# Design review: a minibinder for a four helix bundle protein

Target, four helix bundle protein: MGRDFHKLKIFNLSYAFLLDVYRFLPNLPEFEFRNIFSQLQRAATSVVLNIVEGSSSMSNKVFLNHLNYSYGSCKEVEVLLLLCFDLGYIEKDLFSDLSSCLEELKASLFLFMRSVDKEIFLKKNNYALV

Starting minibinder: MDKNYTKEQLRKMIKDYAENIDLQKEYISQFKELGFEQEPIDIVEKRLAYFQRMFAKAKERLS

The two are predicted to dock like this:
């Protein structure tokens, strides 16, 4: 049973970001479809899907593990977007917009991971509080 | 152009295309189950068709 992922800010940010990346992906040249396209698609999609999969777990430890994968995938997207920009595949304004959205997502995800980790810590030590 | 691929190169391309075909199919299934909008599903479906065409071409060249 876990949390309803639709209510998570990190899901809504990651899903909106995924749509923006997916709208960009077809602009890549065809010889990249097997290369950068696939890598960027996989990384951006992994952010969302790991949030969703982790949220369905009753275990905060399992949830946090999935969130770690999501955060790592955010870093991978960051590098791939920079590569797209340096190779001239993405224009400055779109790169700036996607990078800004990604930074907000990363910050929100980090803070959320910290809150889940705090719940694990408090659960382990809560016996002494009462 | 459309030559100069060794058999080893063709086998790697076939493997890569097959893996991508499986991934696109998995995404389509997951996106539909989760109630994602049609636009990302359409993008994945176009990519699936591309990989299926490339897989078939590479298999023909290997045979």
């Amino acid at each position: 049973m876990g949390r309803d992922f639709h209510k998570l800010k990190i899901f809504n940010l990651s899903y909106a970001f995924l749509l923006d990346v997916y709208r960009f992906l077809p602009n890549l040249p065809e010889f990249e479809f097997r290369n950068i396209f696939s890598q960027l698609q996989r990384a951006a999609t992994s952010v969302v899907l790991n949030i969703v999969e982790g949220s369905s777990s009753m275990s905060n430890k399992v949830f946090l593990n999935h969130l770690n994968y999501s955060y790592g995938s955010c870093k991978e997207v960051e590098v791939l977007l920079l590569l797209c920009f340096d190779l001239g595949y993405i224009e400055k304004d779109l790169f700036s917009d996607l990078s800004s959205c990604l930074e907000e997502l990363k910050a929100s995800l980090f803070l959320f991971m910290r809150s889940v980790d705090k719940e694990i810590f408090l659960k382990k030590n809560n016996y002494a509080l009462v | 152009m459309d030559k100069n691929y060794t058999k080893e190169q063709l086998r790697k391309m076939i493997k890569d295309y097959a893996e991508n075909i499986d991934l696109q199919k998995e995404y389509i299934s997951q996106f539909k189950e989760l109630g994602f909008e049609q636009e990302p599903i359409d993008i994945v479906e176009k990519r699936l068709a591309y990989f299926q065409r490339m897989f078939a071409k590479a298999k023909e060249r290997l045979s």

All structures and outcomes here are computed predictions, and none has been checked by experiment.

## The central helix contacts and their flanks

The first candidate changed the binder's Tyr27 to Arg, Glu37 to Arg and Ile43 to Gln, and came out far behind the starting design in the prediction. Tyr27 had rested on the target's Gln41 and Thr45, Glu37 had hydrogen-bonded through its backbone to target Tyr15, and Ile43 had lain against target Tyr22. No reliable pose remained, and no single edit could be blamed.

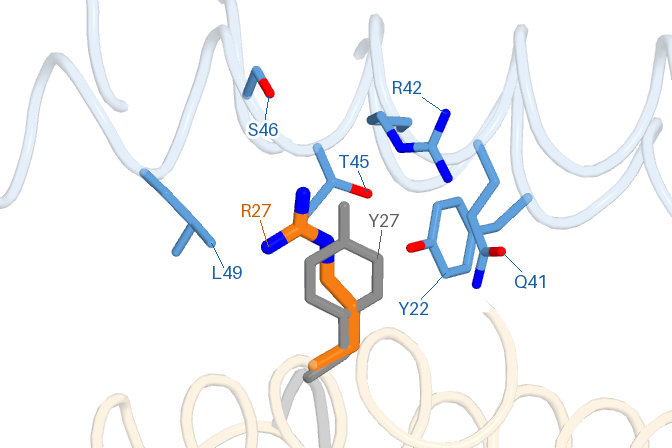
Tyr27 to Arg, overlaid on the earlier pose near target Gln41, Thr45 and Leu49, with the old side chain gray, the new one orange and target residues blue. Each close-up shows one of several predicted models, with close polar atoms joined by dashes; a bond that most other predictions lack is treated as absent in the text.

Phe51 to Arg also fell far behind, with no dependable pose. This second-helix phenylalanine had only grazed the target's Phe33, Arg34 and Ser38, so lost packing explained little. A positive charge beside Arg34 may have been unwelcome.

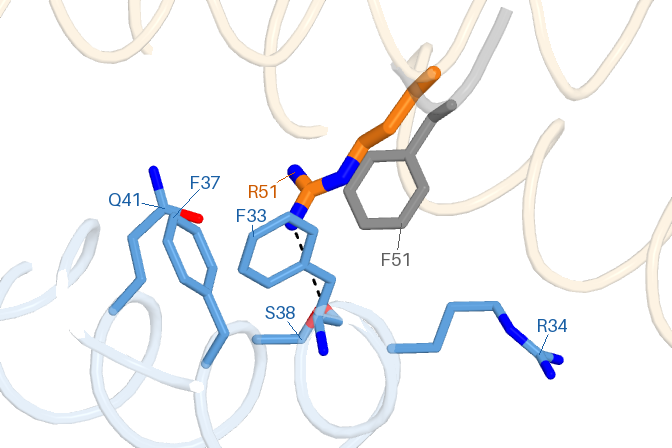
Phe51 to Arg beside target Phe33, Arg34 and Ser38.

Phe31 to Ala left the design well behind. The ring, on the first helix, had packed against the target's Tyr22 and Thr45. A methyl group presumably could not fill that space, and the binder had no convincing placement.

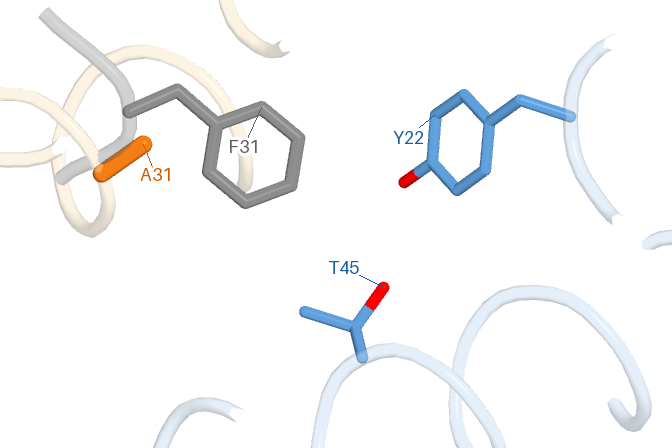
Phe31 to Ala near target Tyr22 and Thr45.

## The turn between the helices and nearby contacts

With Leu34 to Ile, the design came out ahead and became the current lead. Both side chains, at the end of the first helix, touched the target's Phe5 and Val52. Elsewhere, binder Phe36 traded target Phe11 for Leu18, and binder Arg47 gained hydrogen bonds to target Ser38 and the Phe33 backbone, while binder Asn20 lost its bond to Ser38. The benefit may have come from this resettling.

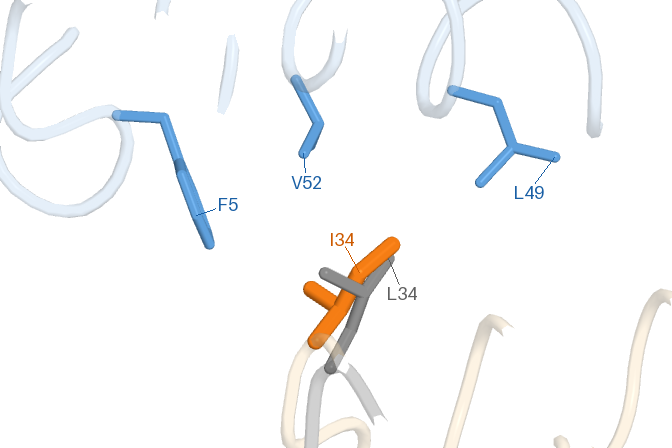
Leu34 to Ile near target Phe5, Leu49 and Val52.

Combining Phe31 to Ile, Ile43 to Trp and Val44 to Arg put the next candidate far behind the current lead. All the original residues had packed on the target's Tyr22. Reshaping that nonpolar cluster and adding a charge plausibly spoiled the fit, and no trustworthy pose emerged.

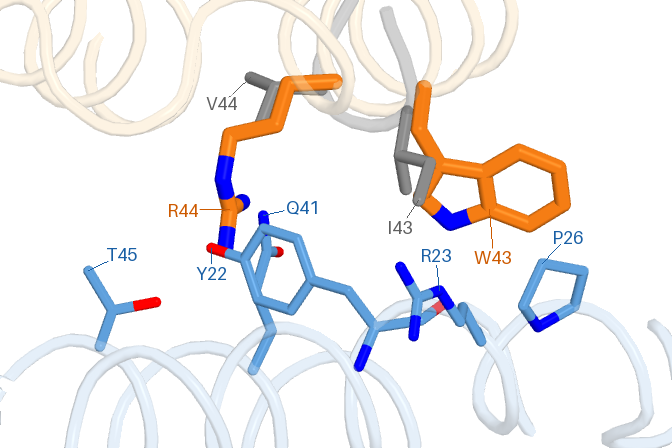
Ile43 to Trp and Val44 to Arg, overlaid on the earlier pose near target Tyr22, Arg23 and Pro26.

Ile34 to Ala trailed by a wide margin. Packing against the target's Phe5 and Val52 dwindled to faint contact with them and His6. Binder Phe31 reached target Leu49, but Phe36 lost target Leu18. In this background, the smaller side chain apparently left the turn poorly supported.

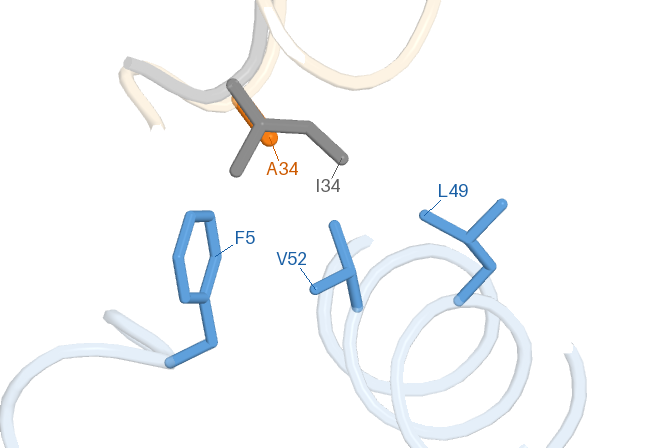
Ile34 to Ala near target Phe5, Leu49 and Val52.

Gln24 to Asp likewise finished far behind. Glutamine had hydrogen-bonded to the target's Gln41, which aspartate, shorter and unable to donate a hydrogen bond, scarcely reached. The second helix gained some packing, but binder Tyr27 lost target Leu49 and Ile34 lost target Val52.

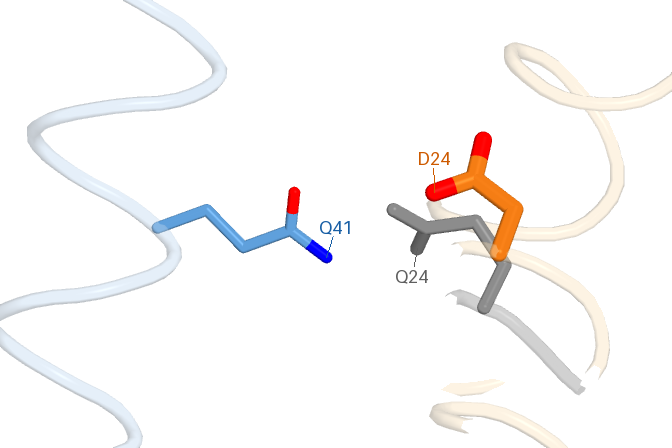
Gln24 to Asp opposite target Gln41.

Together, Gln30 to Lys, Ile34 to Ala and Phe51 to Trp came out ahead, and all were carried into the current lead. Gln30 had only brushed the target's Leu49, whereas lysine lay against Leu49 and Glu53 and formed a salt bridge with the latter. Trp51 packed on target Arg34, while Ala34 again made little contact. Since the alanine had been costly alone, its companions probably compensated, though their shares could not be separated.

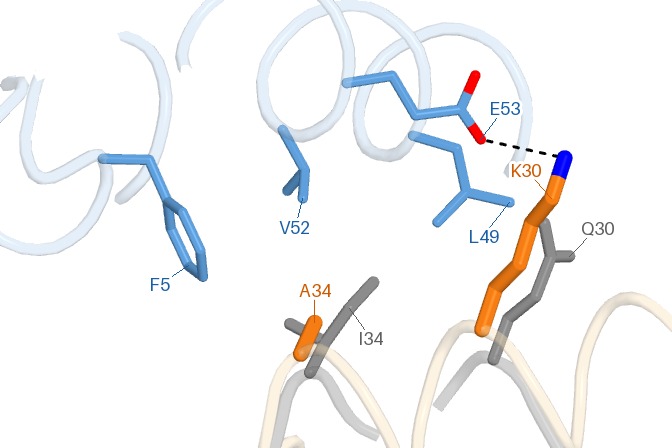
Ile34 to Ala and Gln30 to Lys near target Phe5, Leu49, Val52 and Glu53.

Glu39 to Pro dropped the design far behind, leaving no credible pose. The glutamate, early in the second helix, had formed a salt bridge with the target's Arg23. Proline could not provide that pairing and may also have constrained the backbone unfavorably.

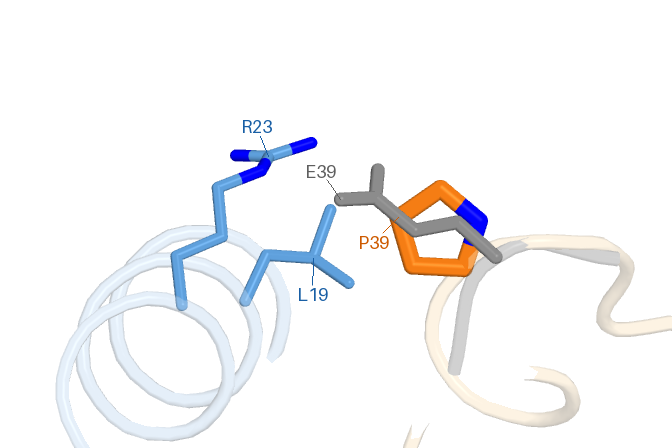
Glu39 to Pro near target Leu19 and Arg23.

## The aromatic surfaces and the Arg34 edge

The prediction placed Tyr27 to Asn far behind. Tyrosine had spanned the target's Gln41, Thr45 and Leu49, and the variant could not be placed with confidence. Read alongside the earlier arginine candidate, this suggested a need for a broad ring here.

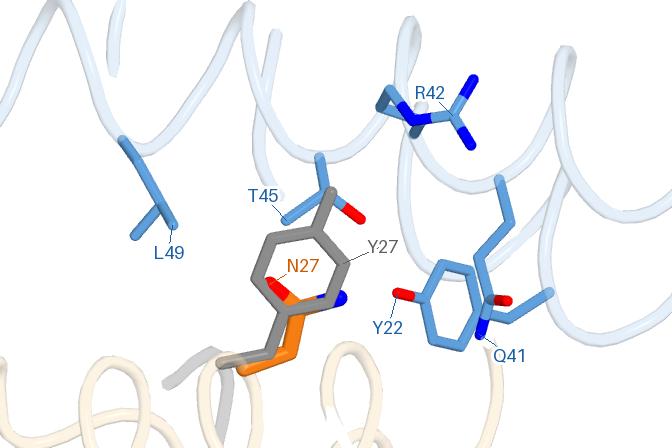
Tyr27 to Asn near target Gln41, Thr45 and Leu49.

Tyr50 to Val came out about level and was not kept. Valine preserved packing on the target's Phe33 but lost Arg34, to which binder Tyr17 now hydrogen-bonded. Binder Arg47 shifted its hydrogen bonding from target Phe33 and Ser38 to the Tyr22 backbone. These exchanges may have balanced out.

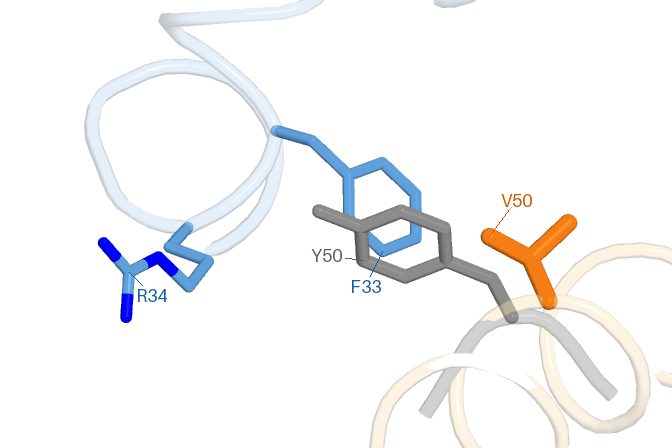
Tyr50 to Val beside target Phe33 and Arg34.

Arg47 to Tyr moved ahead in the prediction and became the current lead. Arginine had packed on the target's Phe37 and hydrogen-bonded to Ser38 and the Phe33 backbone. Tyrosine instead lay against target Leu25, Phe37 and Gln41 and hydrogen-bonded to the Tyr22 backbone. A ring tipped with a hydroxyl seemed better suited to this partly nonpolar site. Binder Asp16 also regained its salt bridge with target Arg34, and Asn20 its bond to Ser38, although some peripheral packing was lost.

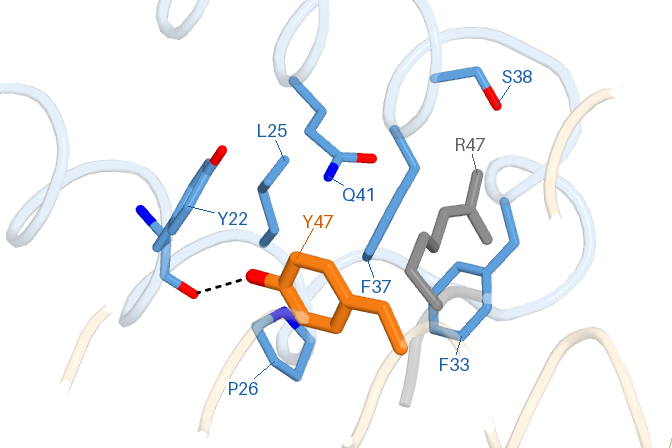
Arg47 to Tyr among target Tyr22, Leu25, Phe37 and Gln41.

Tyr17 to Phe made no appreciable difference and was not adopted. Either ring rested on the target's Arg34, so the hydroxyl appeared dispensable.

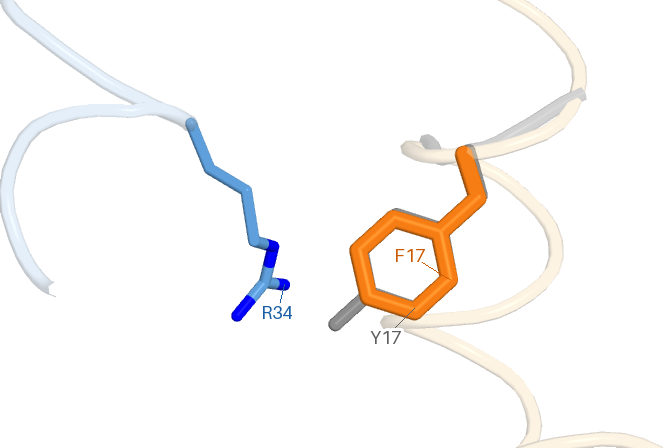
Tyr17 to Phe beside target Arg34.

A candidate with Ala34 to Asp, Glu39 to Asp and Ile43 to Asp landed far behind. The binder took a different pose, with no stable target contact from Asp34 or Asp43. Position 39 left the target's Leu19 and Arg23 for Phe110. Charges facing nonpolar surfaces and a shorter reach toward Arg23 could each have contributed.

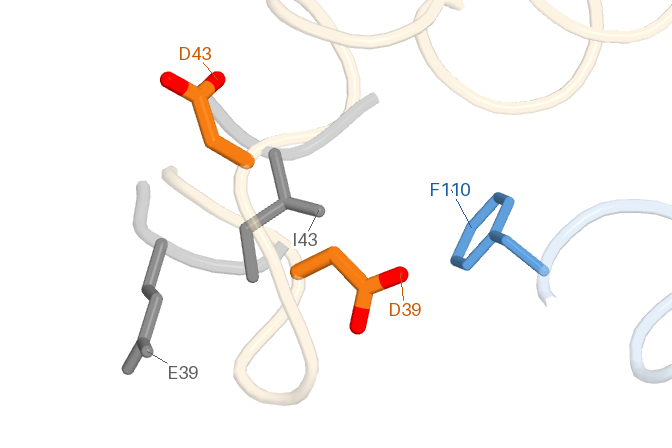
Glu39 to Asp and Ile43 to Asp, with the old binder overlaid on the new pose and target Phe110 shown.

Asp16 to Glu, Asn20 to Ile and Trp51 to Tyr together ran about even with the current lead, which stayed in place. Glu16 kept the salt bridge to the target's Arg34, while Ile20 replaced the hydrogen bond to target Ser38 with packing on Arg34 and Ser38. Tyr51 kept target Phe33, exchanged Arg34 for Phe37 and hydrogen-bonded to the Phe33 backbone. This edge seemed to accept several arrangements.

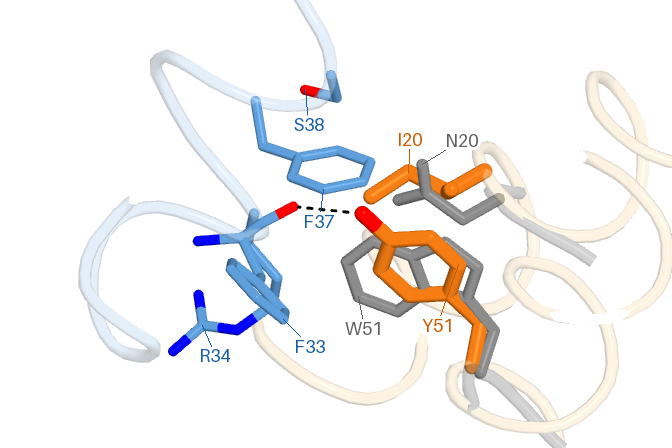
Trp51 to Tyr and Asn20 to Ile near target Phe33, Arg34, Phe37 and Ser38.

Tyr17 to Val came out neither ahead nor behind and was not retained. Valine hardly touched the target's Arg34, suggesting that the ring's packing there had added little.

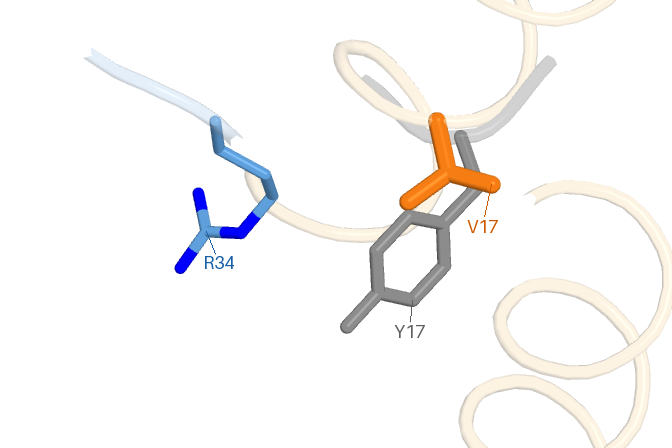
Tyr17 to Val beside target Arg34.

## The resulting interface

The best design was the candidate that introduced Tyr47. It came out far ahead of the start in the prediction, with a confidently modelled interface, and differed by Gln30 to Lys, Leu34 to Ala, Arg47 to Tyr and Phe51 to Trp.

Final minibinder: MDKNYTKEQLRKMIKDYAENIDLQKEYISKFKEAGFEQEPIDIVEKYLAYWQRMFAKAKERLS

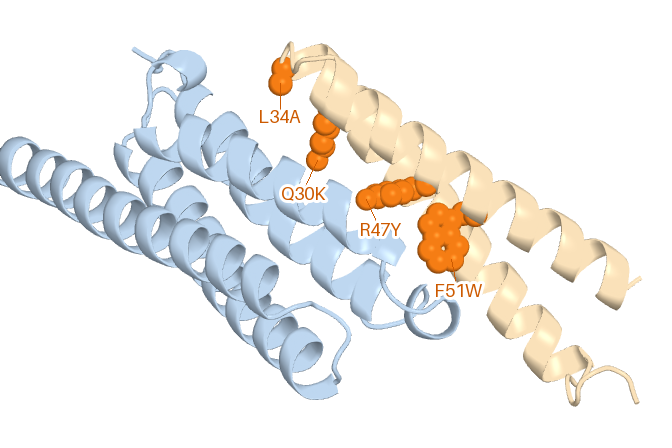
The final complex, with the target pale blue, the binder pale orange and side chains differing from the start as orange spheres.

The predictions favored an aromatic core: binder Tyr27 and Phe31 over the target's Thr45 and Leu49, and binder Tyr47 against target Leu25, Phe37 and Gln41. Binder Ile43 and Val44 covered target Tyr22 but were changed only in groups, and Phe36, packed near target Tyr15 and Val48, was never varied.

Around that core, they favored polar side chains long enough to reach a partner: Gln24 for target Gln41, Glu39 for target Arg23 and, within a combined edit, Lys30 for target Glu53. Position 51 fared well as an aromatic, while positions 17 and 50 each tolerated valine. At position 34, isoleucine helped, and alanine was acceptable only with accompanying edits.

The predictions argued against shrinking the rings at 27 and 31, or placing aspartate at 24, proline at 39 or arginine at 51. Less certainly, they disfavored new charges in the cluster over the target's Tyr22.